# Mutating a nanobody against ribosomal protein eS27

The target is eS27, a protein of the archaeal small ribosomal subunit.

Target sequence: MPQIKQLILTPRSAFLKIKCPKCGMERIVFSHSTHKVYCEGCGELLVIPTGGKAIINSKEIKRVDL

Starting nanobody: QVQLQESGGGLVQAGGSLRLSCAASGSSVSDYVMGWYRQAPGKQRELVAVIVDRGTDYADSVKGRFTISRDNAKNTVYLQMDSLRPEDTAVYYCNAQDKYRNYGRYWGQGTQVTVSS

Computed backbone of the complex, before any changes:
Amino acid sequence: MPQIKQLILTPRSAFLKIKCPKCGMERIVFSHSTHKVYCEGCGELLVIPTGGKAIINSKEIKRVDL
Amino acid sequence: QVQLQESGGGLVQAGGSLRLSCAASGSSVSDYVMGWYRQAPGKQRELVAVIVDRGTDYADSVKGRFTISRDNAKNTVYLQMDSLRPEDTAVYYCNAQDKYRNYGRYWGQGTQVTVSS
């Protein structure tokens, strides 16, 4: 019951600050990326598109657009 | 598409201030995720500050000392750097990143900031 309100109010897309799990380099990615994104520091695959929310290879994810 | 020109770097004593400017042409800064990155000798380039829509964020090492801002009328992004420390010494780069598609990332030439003790 309460979760429906939270799901409806949660933005579906966002700009995210992510951190490469290998080298720690940070960058901004779109949550619904249509392209693979690789770390510019070490080449680690960070973002895998899915047609909706991308799979993000980062343990530290912060939304930066409000 | 977008061209970026940084300015405002220089030599400053520790505790001092500088304001970096990033003038954009070819497209509006409001259409991009705009950011400042820096790279010190022998170190990896790092994100310093970012502004997108009404949101901003900063690297932990600069929070409370640096402020990113955007002037849409002048098509320019700024980085106000206060309470500078020797470890802030680096080449500072302006970056524009496409918001939604293509993921084009566009860089300026960089501006050197040197903070002496």

The site is a patch of strands and loops where the target's hydrophobic F15, I28 and F30 are flanked by charged residues, including K17, R27, E40 and K62. Numbering is sequential along each chain, with no antibody scheme applied. All structures and binding effects here are computed predictions, not measurements.

## Trial 1: K99Y

K99Y, in the nanobody's CDR3, ranks far lower than the starting design, our first running best. The lysine packs against target F15, whereas the tyrosine variant has no reliable pose. A rigid ring may not fit where a flexible chain does.

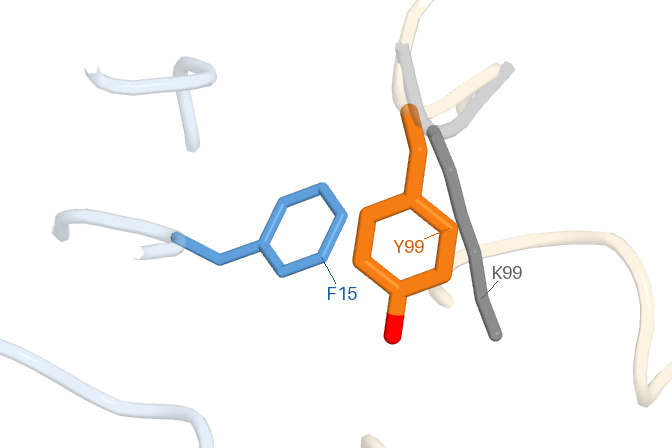
K99Y overlaid on the earlier pose near F15, with the old side chain gray, the new one orange and target residues blue. In every panel, a dashed line is a polar contact in that particular model; the description keeps to bonds found in a majority of the models.

## Trial 2: N102Q

Lengthening this CDR3 side chain with N102Q ranks lower. Asparagine only grazes target H35, while glutamine packs on V29 and F30, so the contacts do not explain the drop.

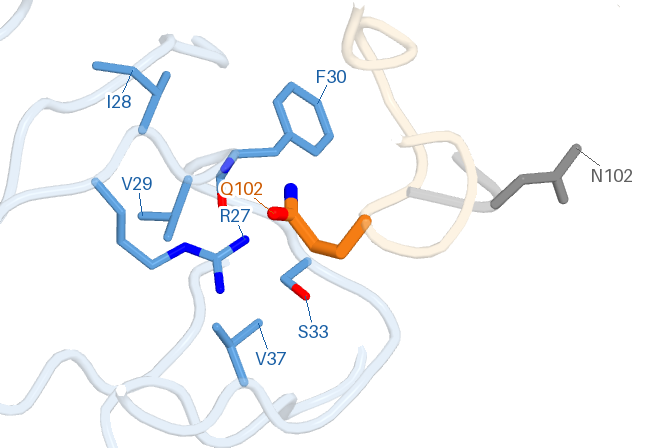
N102Q near target V29 and F30, with the old binder overlaid on the new pose.

## Trial 3: D57Y

D57Y, in CDR2, ranks far lower. The aspartate forms salt bridges with target K17 and K62 and packs on K62 and V64. The variant cannot be placed with confidence, probably because tyrosine offers the two lysines no opposing charge.

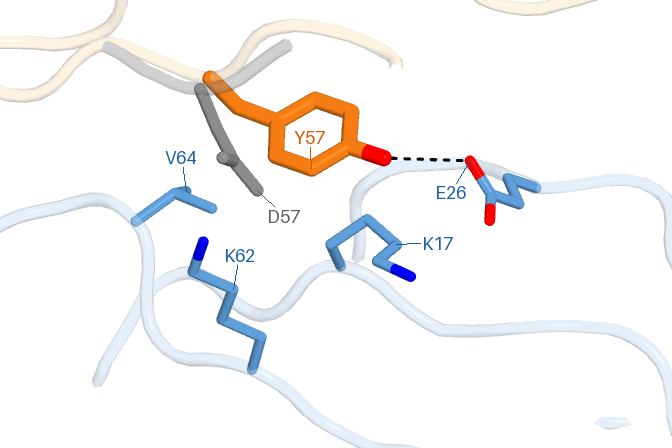
D57Y beside target K17, E26, K62 and V64.

## Trial 4: Y103T

Y103T, in CDR3, ranks higher and becomes the running best. Both side chains pack on target H35, but neighboring binder N102 now packs on F30 and makes hydrogen bonds to R27 and the F30 backbone. The smaller threonine may let the loop settle closer.

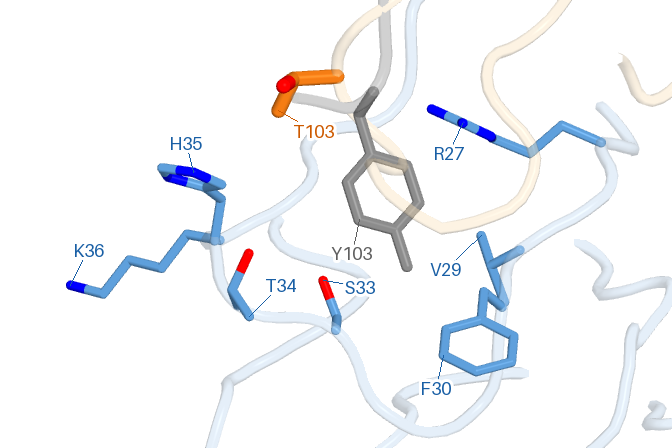
Y103T with target H35 and nearby R27, F30 and S33.

## Trial 5: N102H

N102H ranks lower than the new running best. Here asparagine hydrogen-bonds with target R27, F30 and S33 and packs on V29, F30 and V37. Histidine keeps only the F30 packing, suggesting that its ring cannot reproduce the small amide's geometry.

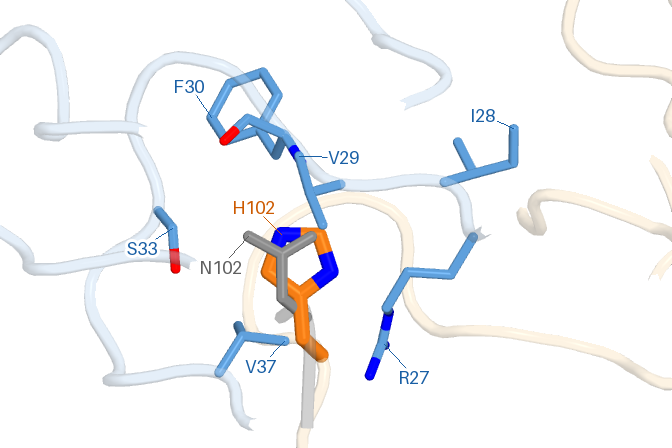
N102H among target R27, V29, F30, S33 and V37.

## Trial 6: Q97W/R101H

The CDR3 pair Q97W/R101H ranks far lower. Binder Q97 hydrogen-bonds to target R27 and the I28 backbone, while R101 hardly reaches H35. No dependable pose emerges for the variant. Burying those polar partners under tryptophan could be costly, though neither mutation is tested alone.

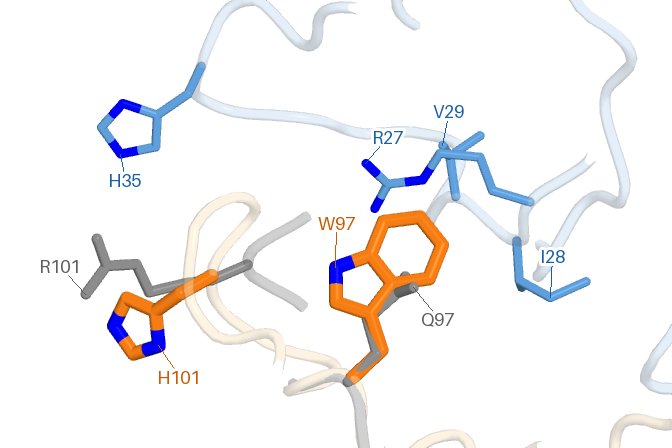
Q97W/R101H overlaid on the earlier pose near target R27, I28 and H35.

## Trial 7: G55N/K99R

Combining G55N in CDR2 with K99R in CDR3 ranks far lower. The glycine skims target V64 and D65, and the lysine rests on F15; the variant's placement is uncertain. Arginine keeps the charge, so its broader tip or the loss of glycine's flexibility may be responsible.

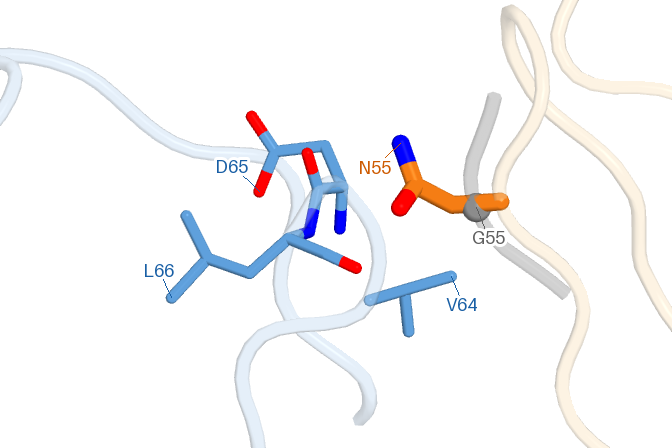
G55N overlaid on the earlier pose near target V64, D65 and L66.

## Trial 8: V33I/R105Q

V33I/R105Q, spanning CDR1 and CDR3, ranks lower. Isoleucine preserves valine's packing on target F15 and I28. Glutamine trades arginine's salt bridge with E40 for a hydrogen bond and gives up its packing on R27 and E40. Either mutation could account for the decline.

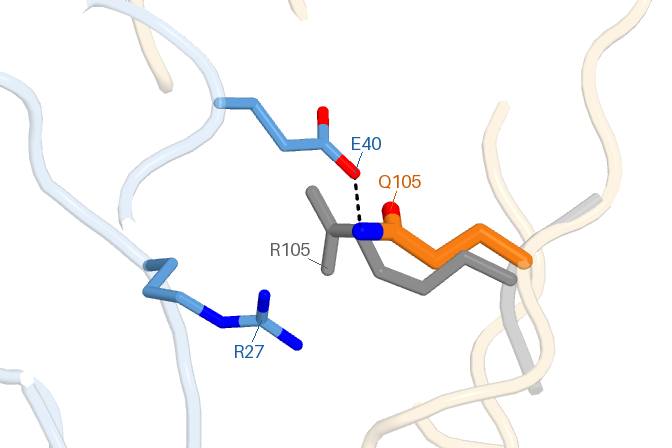
R105Q beside target R27 and E40.

## Trial 9: V52Y

With V52Y in CDR2, the design ranks lower. Valine packs on target F15, but tyrosine lies against V64 and D65 instead. Binder V33 also loses F15 and I28, and framework contacts shift around M25. The ring seems to push the nanobody off the hydrophobic patch.

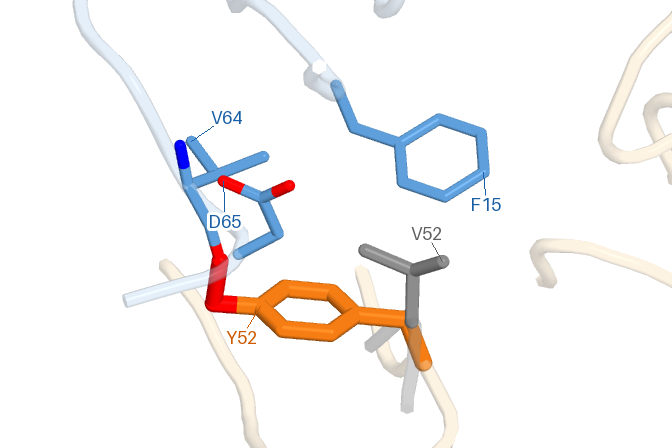
V52Y with target F15, V64 and D65.

## Trial 10: N102F/R105F

Two CDR3 phenylalanines, N102F/R105F, rank lower. Binder F102 still packs on target V29 and F30, and F105 on R27 and E40, but the hydrogen bonds at 102 and the salt bridge at 105 disappear. Packing apparently does not compensate for the combined loss.

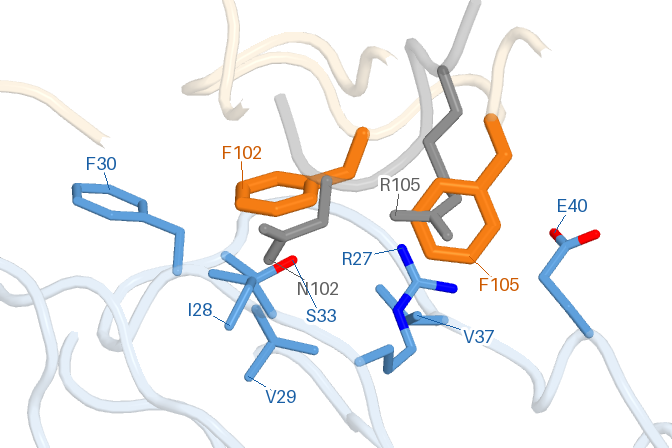
N102F/R105F near target R27, V29, F30 and E40.

## Trial 11: G55L/Y100F

G55L/Y100F ranks lower. In CDR2, leucine turns glycine's glancing contact with target V64 and D65 into packing. In CDR3, phenylalanine keeps tyrosine's contacts with F15 and F30. These contacts leave the result unexplained, although position 55 may need glycine's backbone freedom.

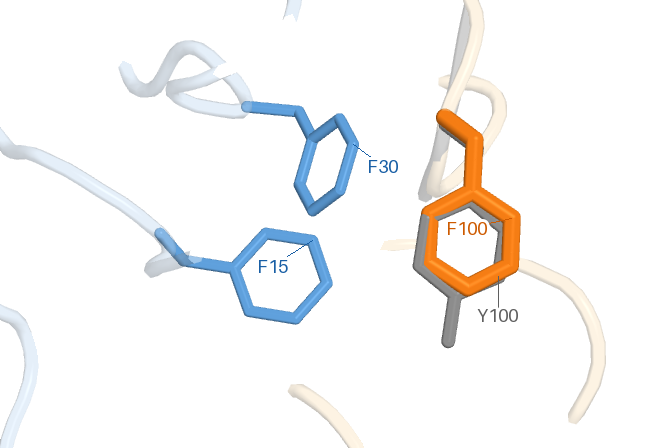
Y100F beside target F15 and F30.

## Trial 12: Y100Q/R101D

Y100Q/R101D, in CDR3, ranks higher and takes over as the running best, retaining Y103T. Tyrosine's packing on target F15 and F30 gives way to a light touch of glutamine on T34, and position 101 only brushes H35 before and after. The contacts offer no clear cause. A less positive loop might suit the target's nearby basic residues, but neither mutation can be credited alone.

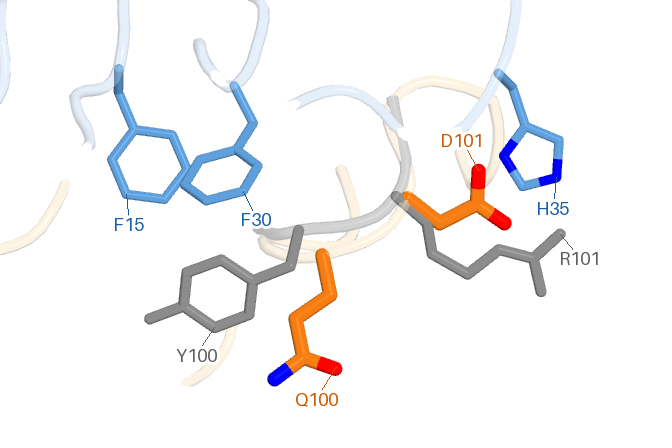
Y100Q/R101D with target F15, F30 and H35.

## Trial 13: V50S

Adding V50S in CDR2 ranks higher, and this design is carried forward. Serine packs on target I28 as valine does, and framework L47 now reaches I28 too. Trimming the side chain may make room for the leucine.

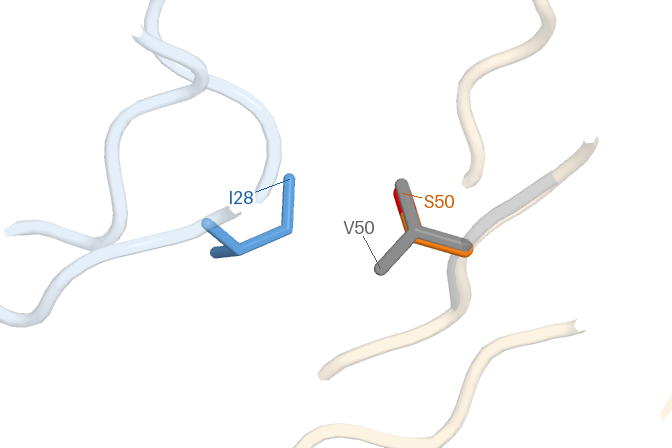
V50S beside target I28.

## Trial 14: R105L

R105L ranks about level with the running best and is not kept. Leucine scarcely meets target R27 or E40. Binder Q100, which packs on F30 in the running best, loses that contact. Arginine attracts E40 but sits near the positive R27, so removing both effects may roughly cancel.

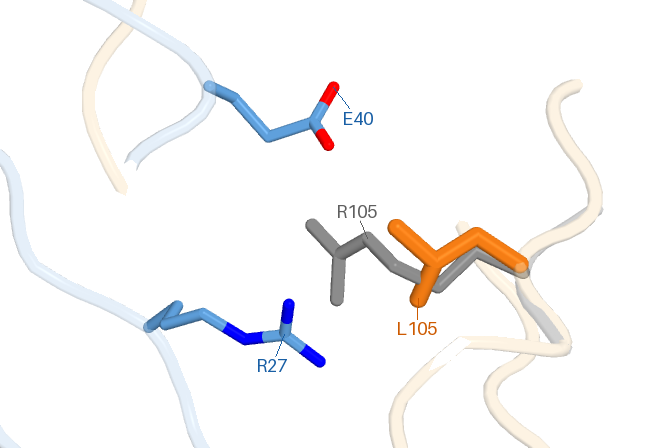
R105L with target R27 and E40.

## Trial 15: V33W/K99V

V33W/K99V ranks far lower. In CDR1, tryptophan keeps valine's contact with target I28 but loses F15, while V99 in CDR3 still packs on F15 as lysine does. The large ring may disturb the hydrophobic patch, though every variant replacing K99 ranks far lower.

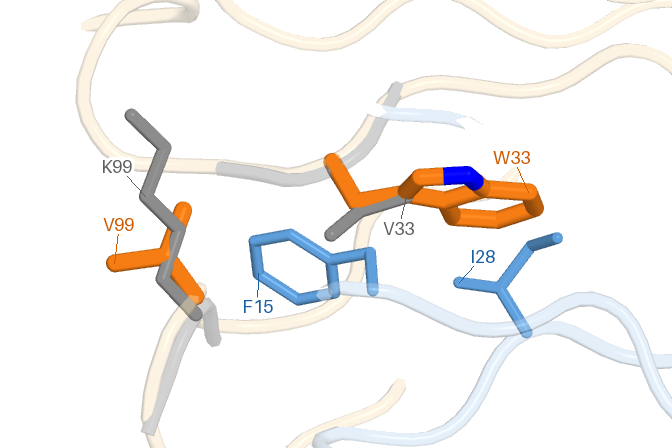
V33W/K99V beside target F15 and I28.

## Trial 16: T56N/N102T

T56N/N102T ranks lower. Position 56, in CDR2, is at the fringe of target V64 with either residue. Threonine at 102 keeps only the F30 packing, and binder S50 loses I28. The missing asparagine hydrogen bonds are a plausible cause, though the pairing leaves this unproven.

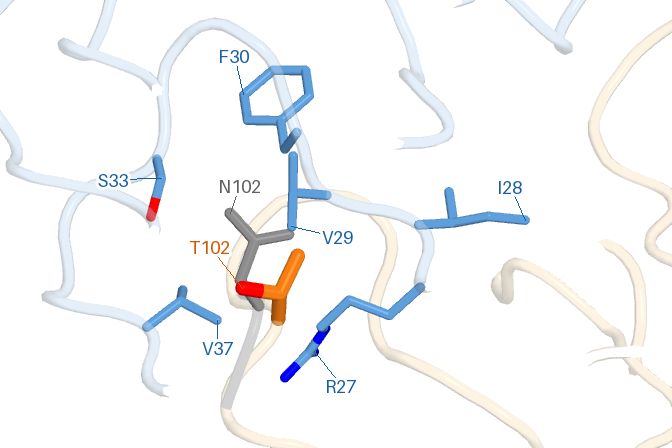
N102T among target R27, V29, F30, S33 and V37.

## The final design

The overall best, from trial 13, carries V50S/Y100Q/R101D/Y103T and ranks far higher than the start. In its confidently predicted interface, binder D101 hydrogen-bonds to target H35, and framework R45 forms a salt bridge with E40.

Final nanobody: QVQLQESGGGLVQAGGSLRLSCAASGSSVSDYVMGWYRQAPGKQRELVASIVDRGTDYADSVKGRFTISRDNAKNTVYLQMDSLRPEDTAVYYCNAQDKQDNTGRYWGQGTQVTVSS

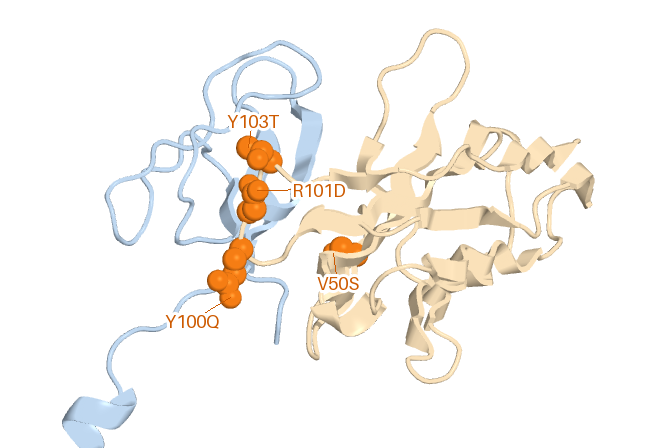
The final complex, with the target pale blue, the nanobody pale orange and the mutated side chains as orange spheres.

## What this target wants from a binder

The predictions favor modest side chains over the target's hydrophobic F15 and I28: valines at binder positions 33 and 52, serine at 50 and the flexible lysine at 99. Beside them, they favor an acidic residue at 57 to pair with target K17 and K62.

In CDR3, the models prefer polar residues that meet the target's R27–F30 strand and the loop after it. Asparagine at 102 outranks every variant that replaces it, and Q97 adds hydrogen bonds, although it is never changed alone. Threonine suits 103, and Q100 and D101 are favored as a pair. Position 105 tolerates leucine despite the lost salt bridge.

Above all, the predictions argue against adding bulk: every trial that introduces an aromatic side chain ranks lower, while each gain in rank comes with smaller side chains.